Swapping side chains in a minibinder against acyl carrier protein

The target is acyl carrier protein (ACP) from Mycoplasmopsis.

Target sequence: MNTREIIIKKLQNLTKVKFNEDSLLEDLKIDSLDLAELIIEAEQAFEISIDDNKLNDVKTVKDVILLIENSN

Starting binder, which serves as the first lead: MISEEEREEFMRSHMRMVRAARRRGFRLNRADYRRLARNNLQDFLGVEDPDDPAFQALVDDLLEEIVELAAEDERRGGPPANQ

The two are predicted to dock like this:
Amino acid sequence: MNTREIIIKKLQNLTKVKFNEDSLLEDLKIDSLDLAELIIEAEQAFEISIDDNKLNDVKTVKDVILLIENSN
Amino acid sequence: MISEEEREEFMRSHMRMVRAARRRGFRLNRADYRRLARNNLQDFLGVEDPDDPAFQALVDDLLEEIVELAAEDERRGGPPANQ
Repeated sequence: MNTREIIIKKLQNLTKVKFNEDSLLEDLKIDSLDLAELIIEAEQAFEISIDDNKLNDVKTVKDVILLIENSN
Repeated sequence: MISEEEREEFMRSHMRMVRAARRRGFRLNRADYRRLARNNLQDFLGVEDPDDPAFQALVDDLLEEIVELAAEDERRGGPPANQ
């Protein structure tokens, strides 16, 4: 399973709301702790380090995917 | 519902994630610990219905150990750096 599929699957477990890449994390009821959980799991699974300063700029599902892909 | 071996594996992995979150500066209350435990245990066991009372009871059982271990870590390590 590629990076994008893993992130989408995790997001599906974090929210009951149906979403696409343009969906705002706020609308999915995903807060900063939920986002941190996802990021930490990605760091461990892919053996990468994601810059905490860039987490503040993440607003959409697409932003999460790109952040993790660009750090891999 | 969970073997002792599965419980130990889950707790090891989960506490590593909890510690990583705390190093990033998150200050977790009991509700935060429970939410993380529920999310990670759901993923670990592949639970389709997290509202299942048996699953919720298991989360609460694990939560007591999680909170105690987190409190112990805080006593040994002191406050996070970068205050």

All structures and binding effects described here are computed predictions, not measurements.

Q: Is R35E likely to harm binding?

A: Yes, it is predicted to be harmful. In the binder's second helix, Arg35 forms salt bridges with the target's Asp31 and Asp34. Glutamate gives these up and puts a negative charge near Asp34, probably turning attraction into repulsion. The starting design remains the current lead.

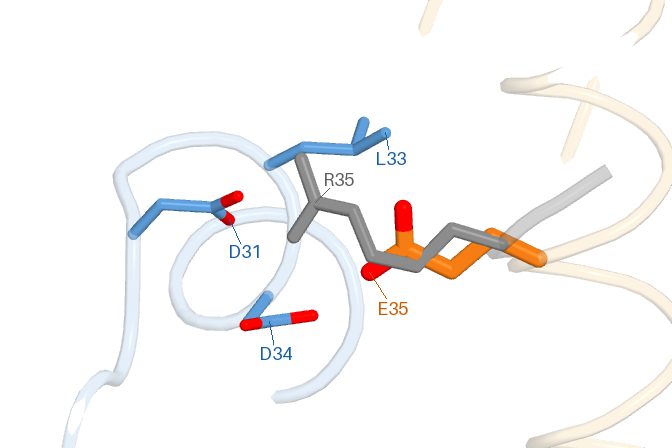
R35E beside target Asp31, Leu33 and Asp34, with the old side chain in gray, the new one in orange and target residues in blue. The close-ups each come from a single predicted structure, whose polar contacts are dashed; the text counts only contacts that most of the models share.

Q: Does F26R make the binder stick better to the target?

A: No, it makes predicted binding far worse. The binder's loop residue Phe26 rests against Ser32, Leu33 and Ala36 of the target, a largely nonpolar patch that seems a poor home for a charge. The variant cannot be placed reliably on the target and is dropped.

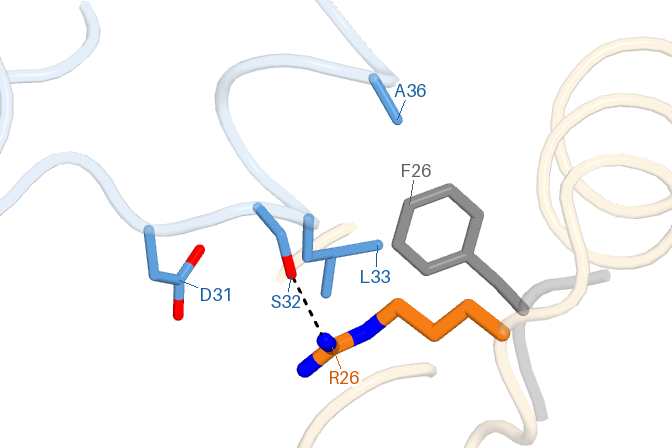
F26R with target Asp31, Ser32, Leu33 and Ala36.

Q: Tighter or looser binding after R16A/L28V?

A: Looser, by prediction. Position 16, in the binder's first helix, only grazes target Gln44 before and after. In the loop, the shorter Val28 still meets target Leu33, as Leu28 does. Meanwhile, the hydrogen bond to target Glu37 passes from the binder's Asn39 to its Asn40. These contacts give no clear reason for the loss, and neither swap can be blamed alone. Both are dropped.

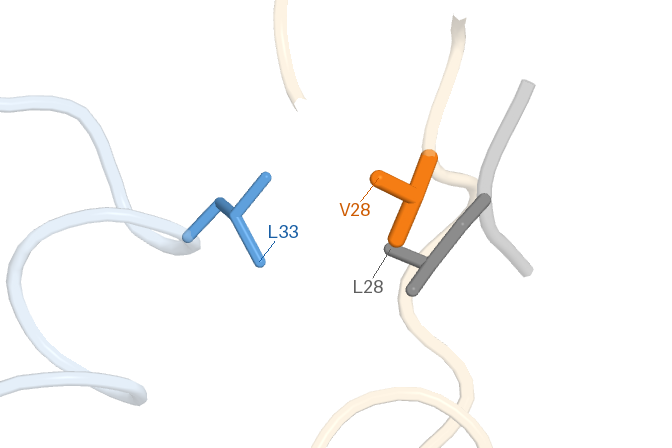
L28V with target Leu33.

Q: Does the R35Y variant gain or lose affinity for the target?

A: It loses a great deal of predicted affinity and is set aside. With no dependable bound structure, the tyrosine's contacts are unknown. Like glutamate, it cannot replace the salt bridges from binder Arg35 to target Asp31 and Asp34, which suggests that positive charge matters here.

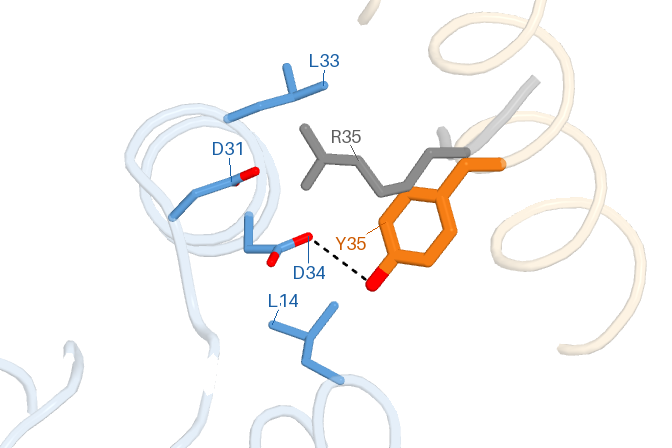
R35Y with target Leu14, Asp31, Leu33 and Asp34.

Q: Would you expect M17V/N39E to loosen the binder's hold?

A: Yes, the modelled hold loosens. In the binder's first helix, Met17 lies against target Glu37 and Ile40, which valine hardly reaches. In its second helix, Glu39 keeps the contact that Asn39 has with target Leu14, but loses the hydrogen bond to Glu37 and brings like charge near the target's Asp34 and Glu37. Either swap could be responsible, and neither is kept.

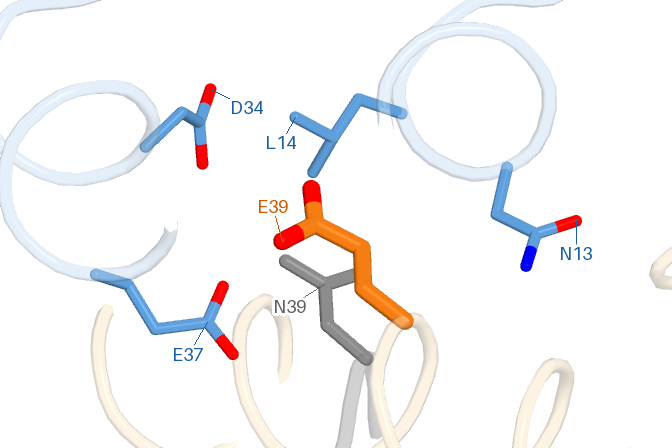
N39E with target Asn13, Leu14, Asp34 and Glu37.

Q: Is it fair to say that M17S/D32E outperforms the current lead?

A: No, it is predicted to underperform. The binder's small, polar Ser17 only brushes target Glu37 and Ile40, while Glu32 in its second helix touches target Leu33 as Asp32 does. Binder Arg24 also loses its hydrogen bond to the backbone of target Ile50. Lost packing at position 17 is a plausible cause, though it is not isolated. The current lead stands.

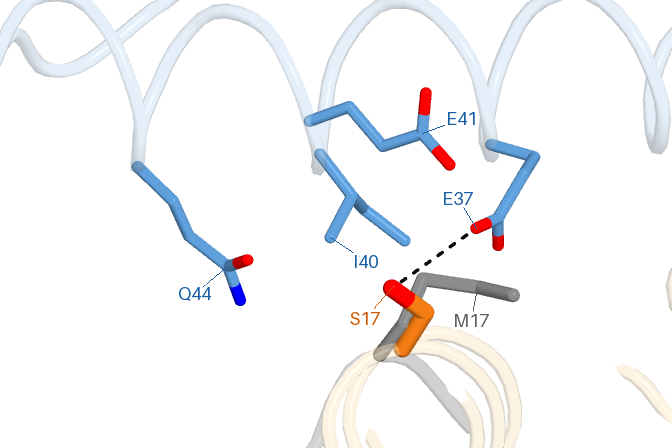
M17S with target Glu37, Ile40, Glu41 and Gln44.

Q: Is F26T/Q42R likely to be harmful to binding?

A: Yes, the predicted harm is large, and no trustworthy bound arrangement emerges. Threonine is probably too small to cover target Ser32, Leu33 and Ala36 as the binder's Phe26 does. Gln42, in the binder's second helix, has only a glancing contact with target Asn13, but its swap may contribute too. Both are discarded.

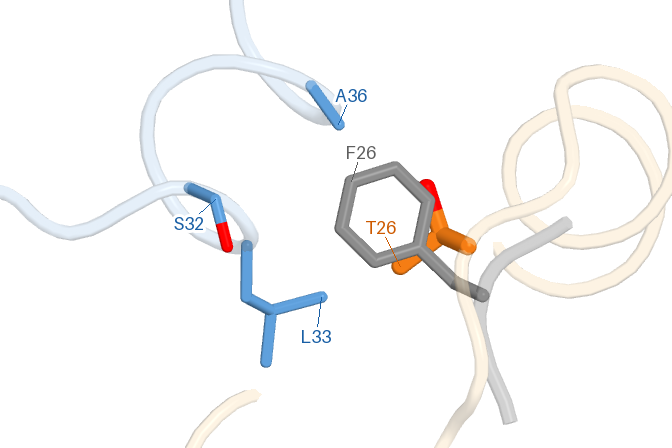
F26T with target Ser32, Leu33 and Ala36.

Q: In your view, does M17F help the binder stick to the target?

A: No, computed binding gets worse, so the binder keeps Met17. The ring preserves packing against target Glu37 and Ile40 and extends it to Glu41, so the contacts alone do not explain the result. A rigid aromatic group may fit this surface less comfortably than a flexible chain.

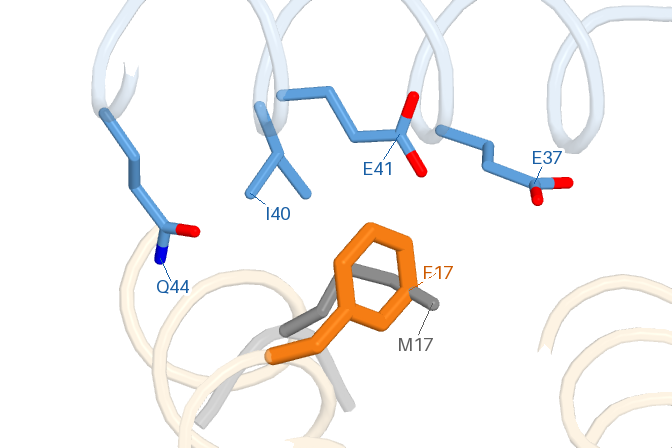
M17F with target Glu37, Ile40, Glu41 and Gln44.

Q: Is binding tighter or looser after R24Y?

A: Much looser in the prediction, with no reliable placement on the target. From the binder's first helix, Arg24 leans on target Ile40, forms salt bridges with Glu43 and Asp52, and donates a hydrogen bond to the Ile50 backbone. Tyrosine offers bulk but no positive charge, which probably accounts for the loss. Arg24 stays.

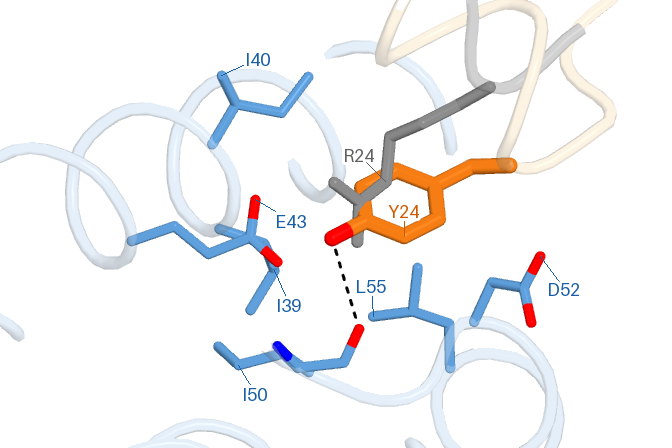
R24Y with target residues including Ile40, Glu43, Ile50 and Asp52.

Q: Tell me whether the F26I variant gains or loses affinity.

A: It loses predicted affinity and is not kept. Isoleucine only skims target Leu33, Ala36 and Ile40, and the binder's Leu28 loses its packing against Leu33. New contacts, a backbone hydrogen bond between binder Arg16 and target Gln44 and packing of binder Arg35 against target Leu33, apparently do not compensate. Position 26 seems to need the ring's size and shape as well as its nonpolar character.

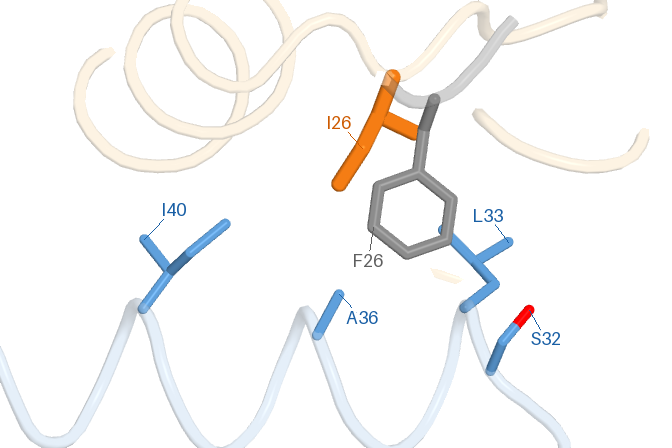
F26I with target Ser32, Leu33, Ala36 and Ile40.

Q: Would you expect R24T to loosen the hold on the target?

A: Yes, the modelled hold loosens sharply, leaving the bound structure uncertain. Short, neutral threonine cannot pair with target Glu43 and Asp52 as binder Arg24 does. Together with the tyrosine result, this points to a need for a long, positive side chain. The current lead is unchanged.

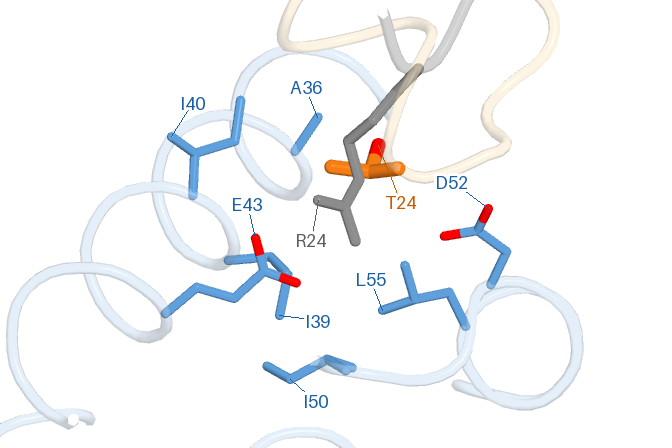
R24T with target residues including Ile40, Glu43, Ile50 and Asp52.

Q: Is it correct to say that L28W outperforms the current lead?

A: No, it is predicted to underperform by a wide margin and is dropped. The binder's Leu28 sits against target Leu33, and tryptophan may be too bulky for that part of the loop. Without a credible bound structure, crowding remains an inference.

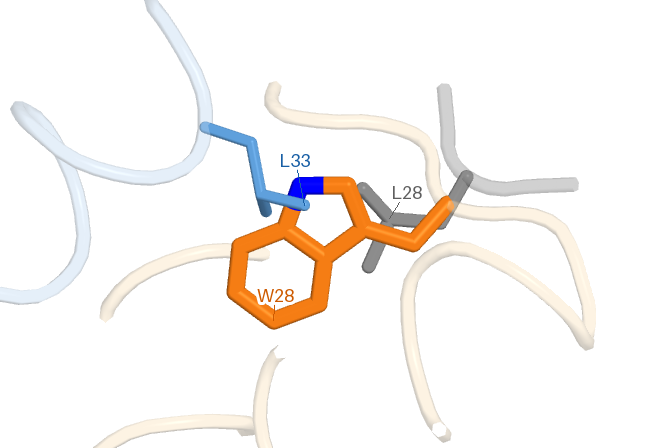
L28W with target Leu33.

Q: Is N39H likely to harm binding?

A: No, it is predicted to be beneficial. Like Asn39, the binder's His39 touches target Leu14 and hydrogen bonds to Glu37, but it also lies against Glu37. The ring appears to add packing while preserving the polar contact, without the negative charge that glutamate brings here. This variant becomes the current lead.

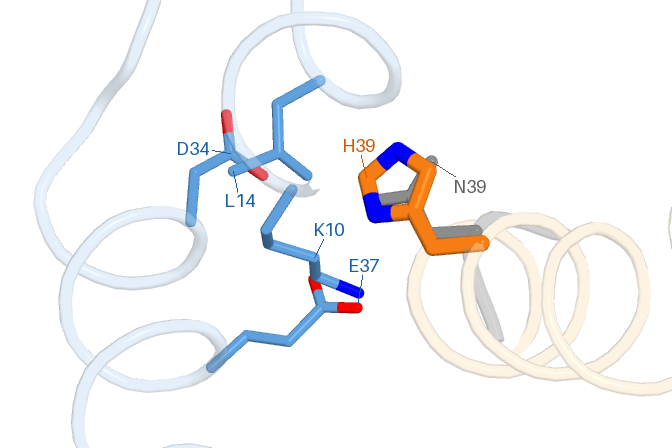
N39H with target Lys10, Leu14, Asp34 and Glu37.

Q: Does adding M17L/A21L make the binder stick better?

A: Yes, it improves predicted binding. In the current lead, Met17 contacts target Glu37, Ile40 and Glu41, and leucine retains Glu37 and Ile40. A turn along the same binder helix, Ala21 scarcely reaches target Ile40, whereas Leu21 settles against Leu33, Ala36 and Ile40. Better coverage of this nonpolar patch could explain the gain, although neither swap is tested alone. Both join N39H in the current lead.

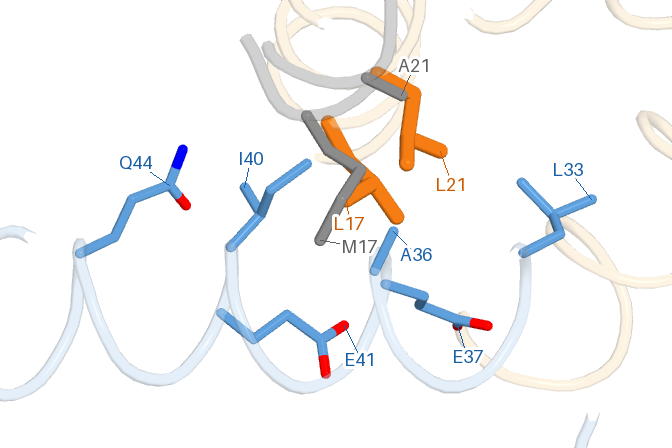
M17L/A21L with target Leu33, Ala36, Glu37, Ile40, Glu41 and Gln44.

Q: Tighter or looser binding after N40Q?

A: Tighter, by prediction. In the binder's second helix, Asn40 and Gln40 both make only faint contact with target Glu37 and Glu41, so the contacts do not explain the gain. Glutamine generally suits a helix better than asparagine, which may help. The swap is carried into the current lead.

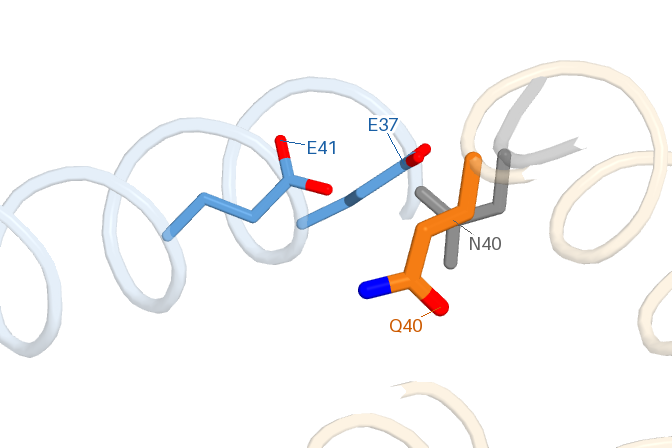
N40Q with target Glu37 and Glu41.

Q: Does the R35K variant gain or lose affinity?

A: Neither; predicted affinity is about the same. The binder's Lys35 keeps the salt bridges to target Asp31 and Asp34. Set beside the glutamate and tyrosine results, this suggests that the charge matters more than which basic residue supplies it. The current lead retains Arg35.

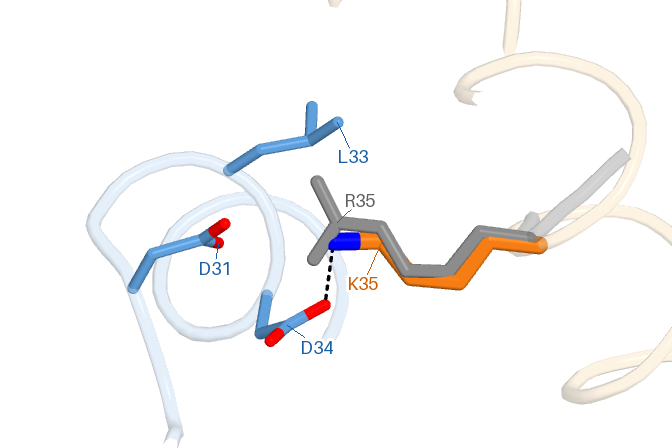
R35K with target Asp31, Leu33 and Asp34.

Q: Would you expect N29D to loosen the binder's hold?

A: No, the modelled hold is essentially unchanged. Neither asparagine nor aspartate at this binder loop position makes a lasting contact with the target, which is probably why the added charge matters little. The swap is not adopted.

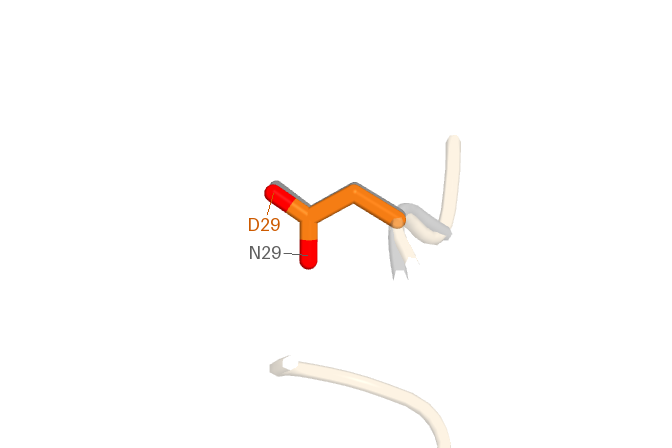
N29D, with no target residue near enough to be drawn.

The best design overall carries M17L/A21L/N39H/N40Q. It is predicted to bind far better than the starting design, and its interface is modelled with confidence.

Final sequence: MISEEEREEFMRSHMRLVRALRRRGFRLNRADYRRLARHQLQDFLGVEDPDDPAFQALVDDLLEEIVELAAEDERRGGPPANQ

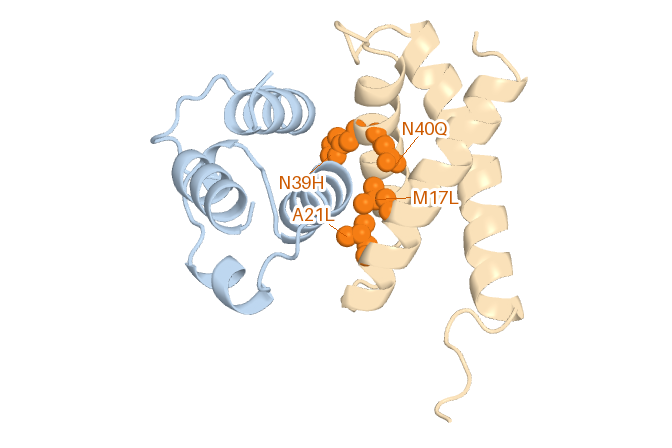
The final complex, with the target in pale blue, the binder in pale orange and side chains that differ from the start as orange spheres.

The predictions favor a binder that covers the target's Leu33, Ala36 and Ile40 with well-fitted nonpolar side chains. On the binder, that means phenylalanine at 26 and leucine at 17, 21 and 28, supported by Ala20 and Leu36. Around this patch they favor positive charge: binder Arg24 facing target Glu43 and Asp52, and arginine or lysine at 35 facing target Asp31 and Asp34.

They also favor histidine at binder position 39, which combines packing with a hydrogen bond to target Glu37, and glutamine at 40, for less clear reasons. In the final model, binder Arg38 and Gln42 hydrogen bond to target Asn13, and binder Asp43 pairs with target Lys10, though no variant isolates these contacts.

The predictions argue against removing the positive charge at binder positions 24 or 35, replacing the ring at 26, or putting a bulky aromatic at 17 or 28. Shortening 17 or 28 and placing an acid at 39 also look unfavorable, though that evidence comes only from paired swaps.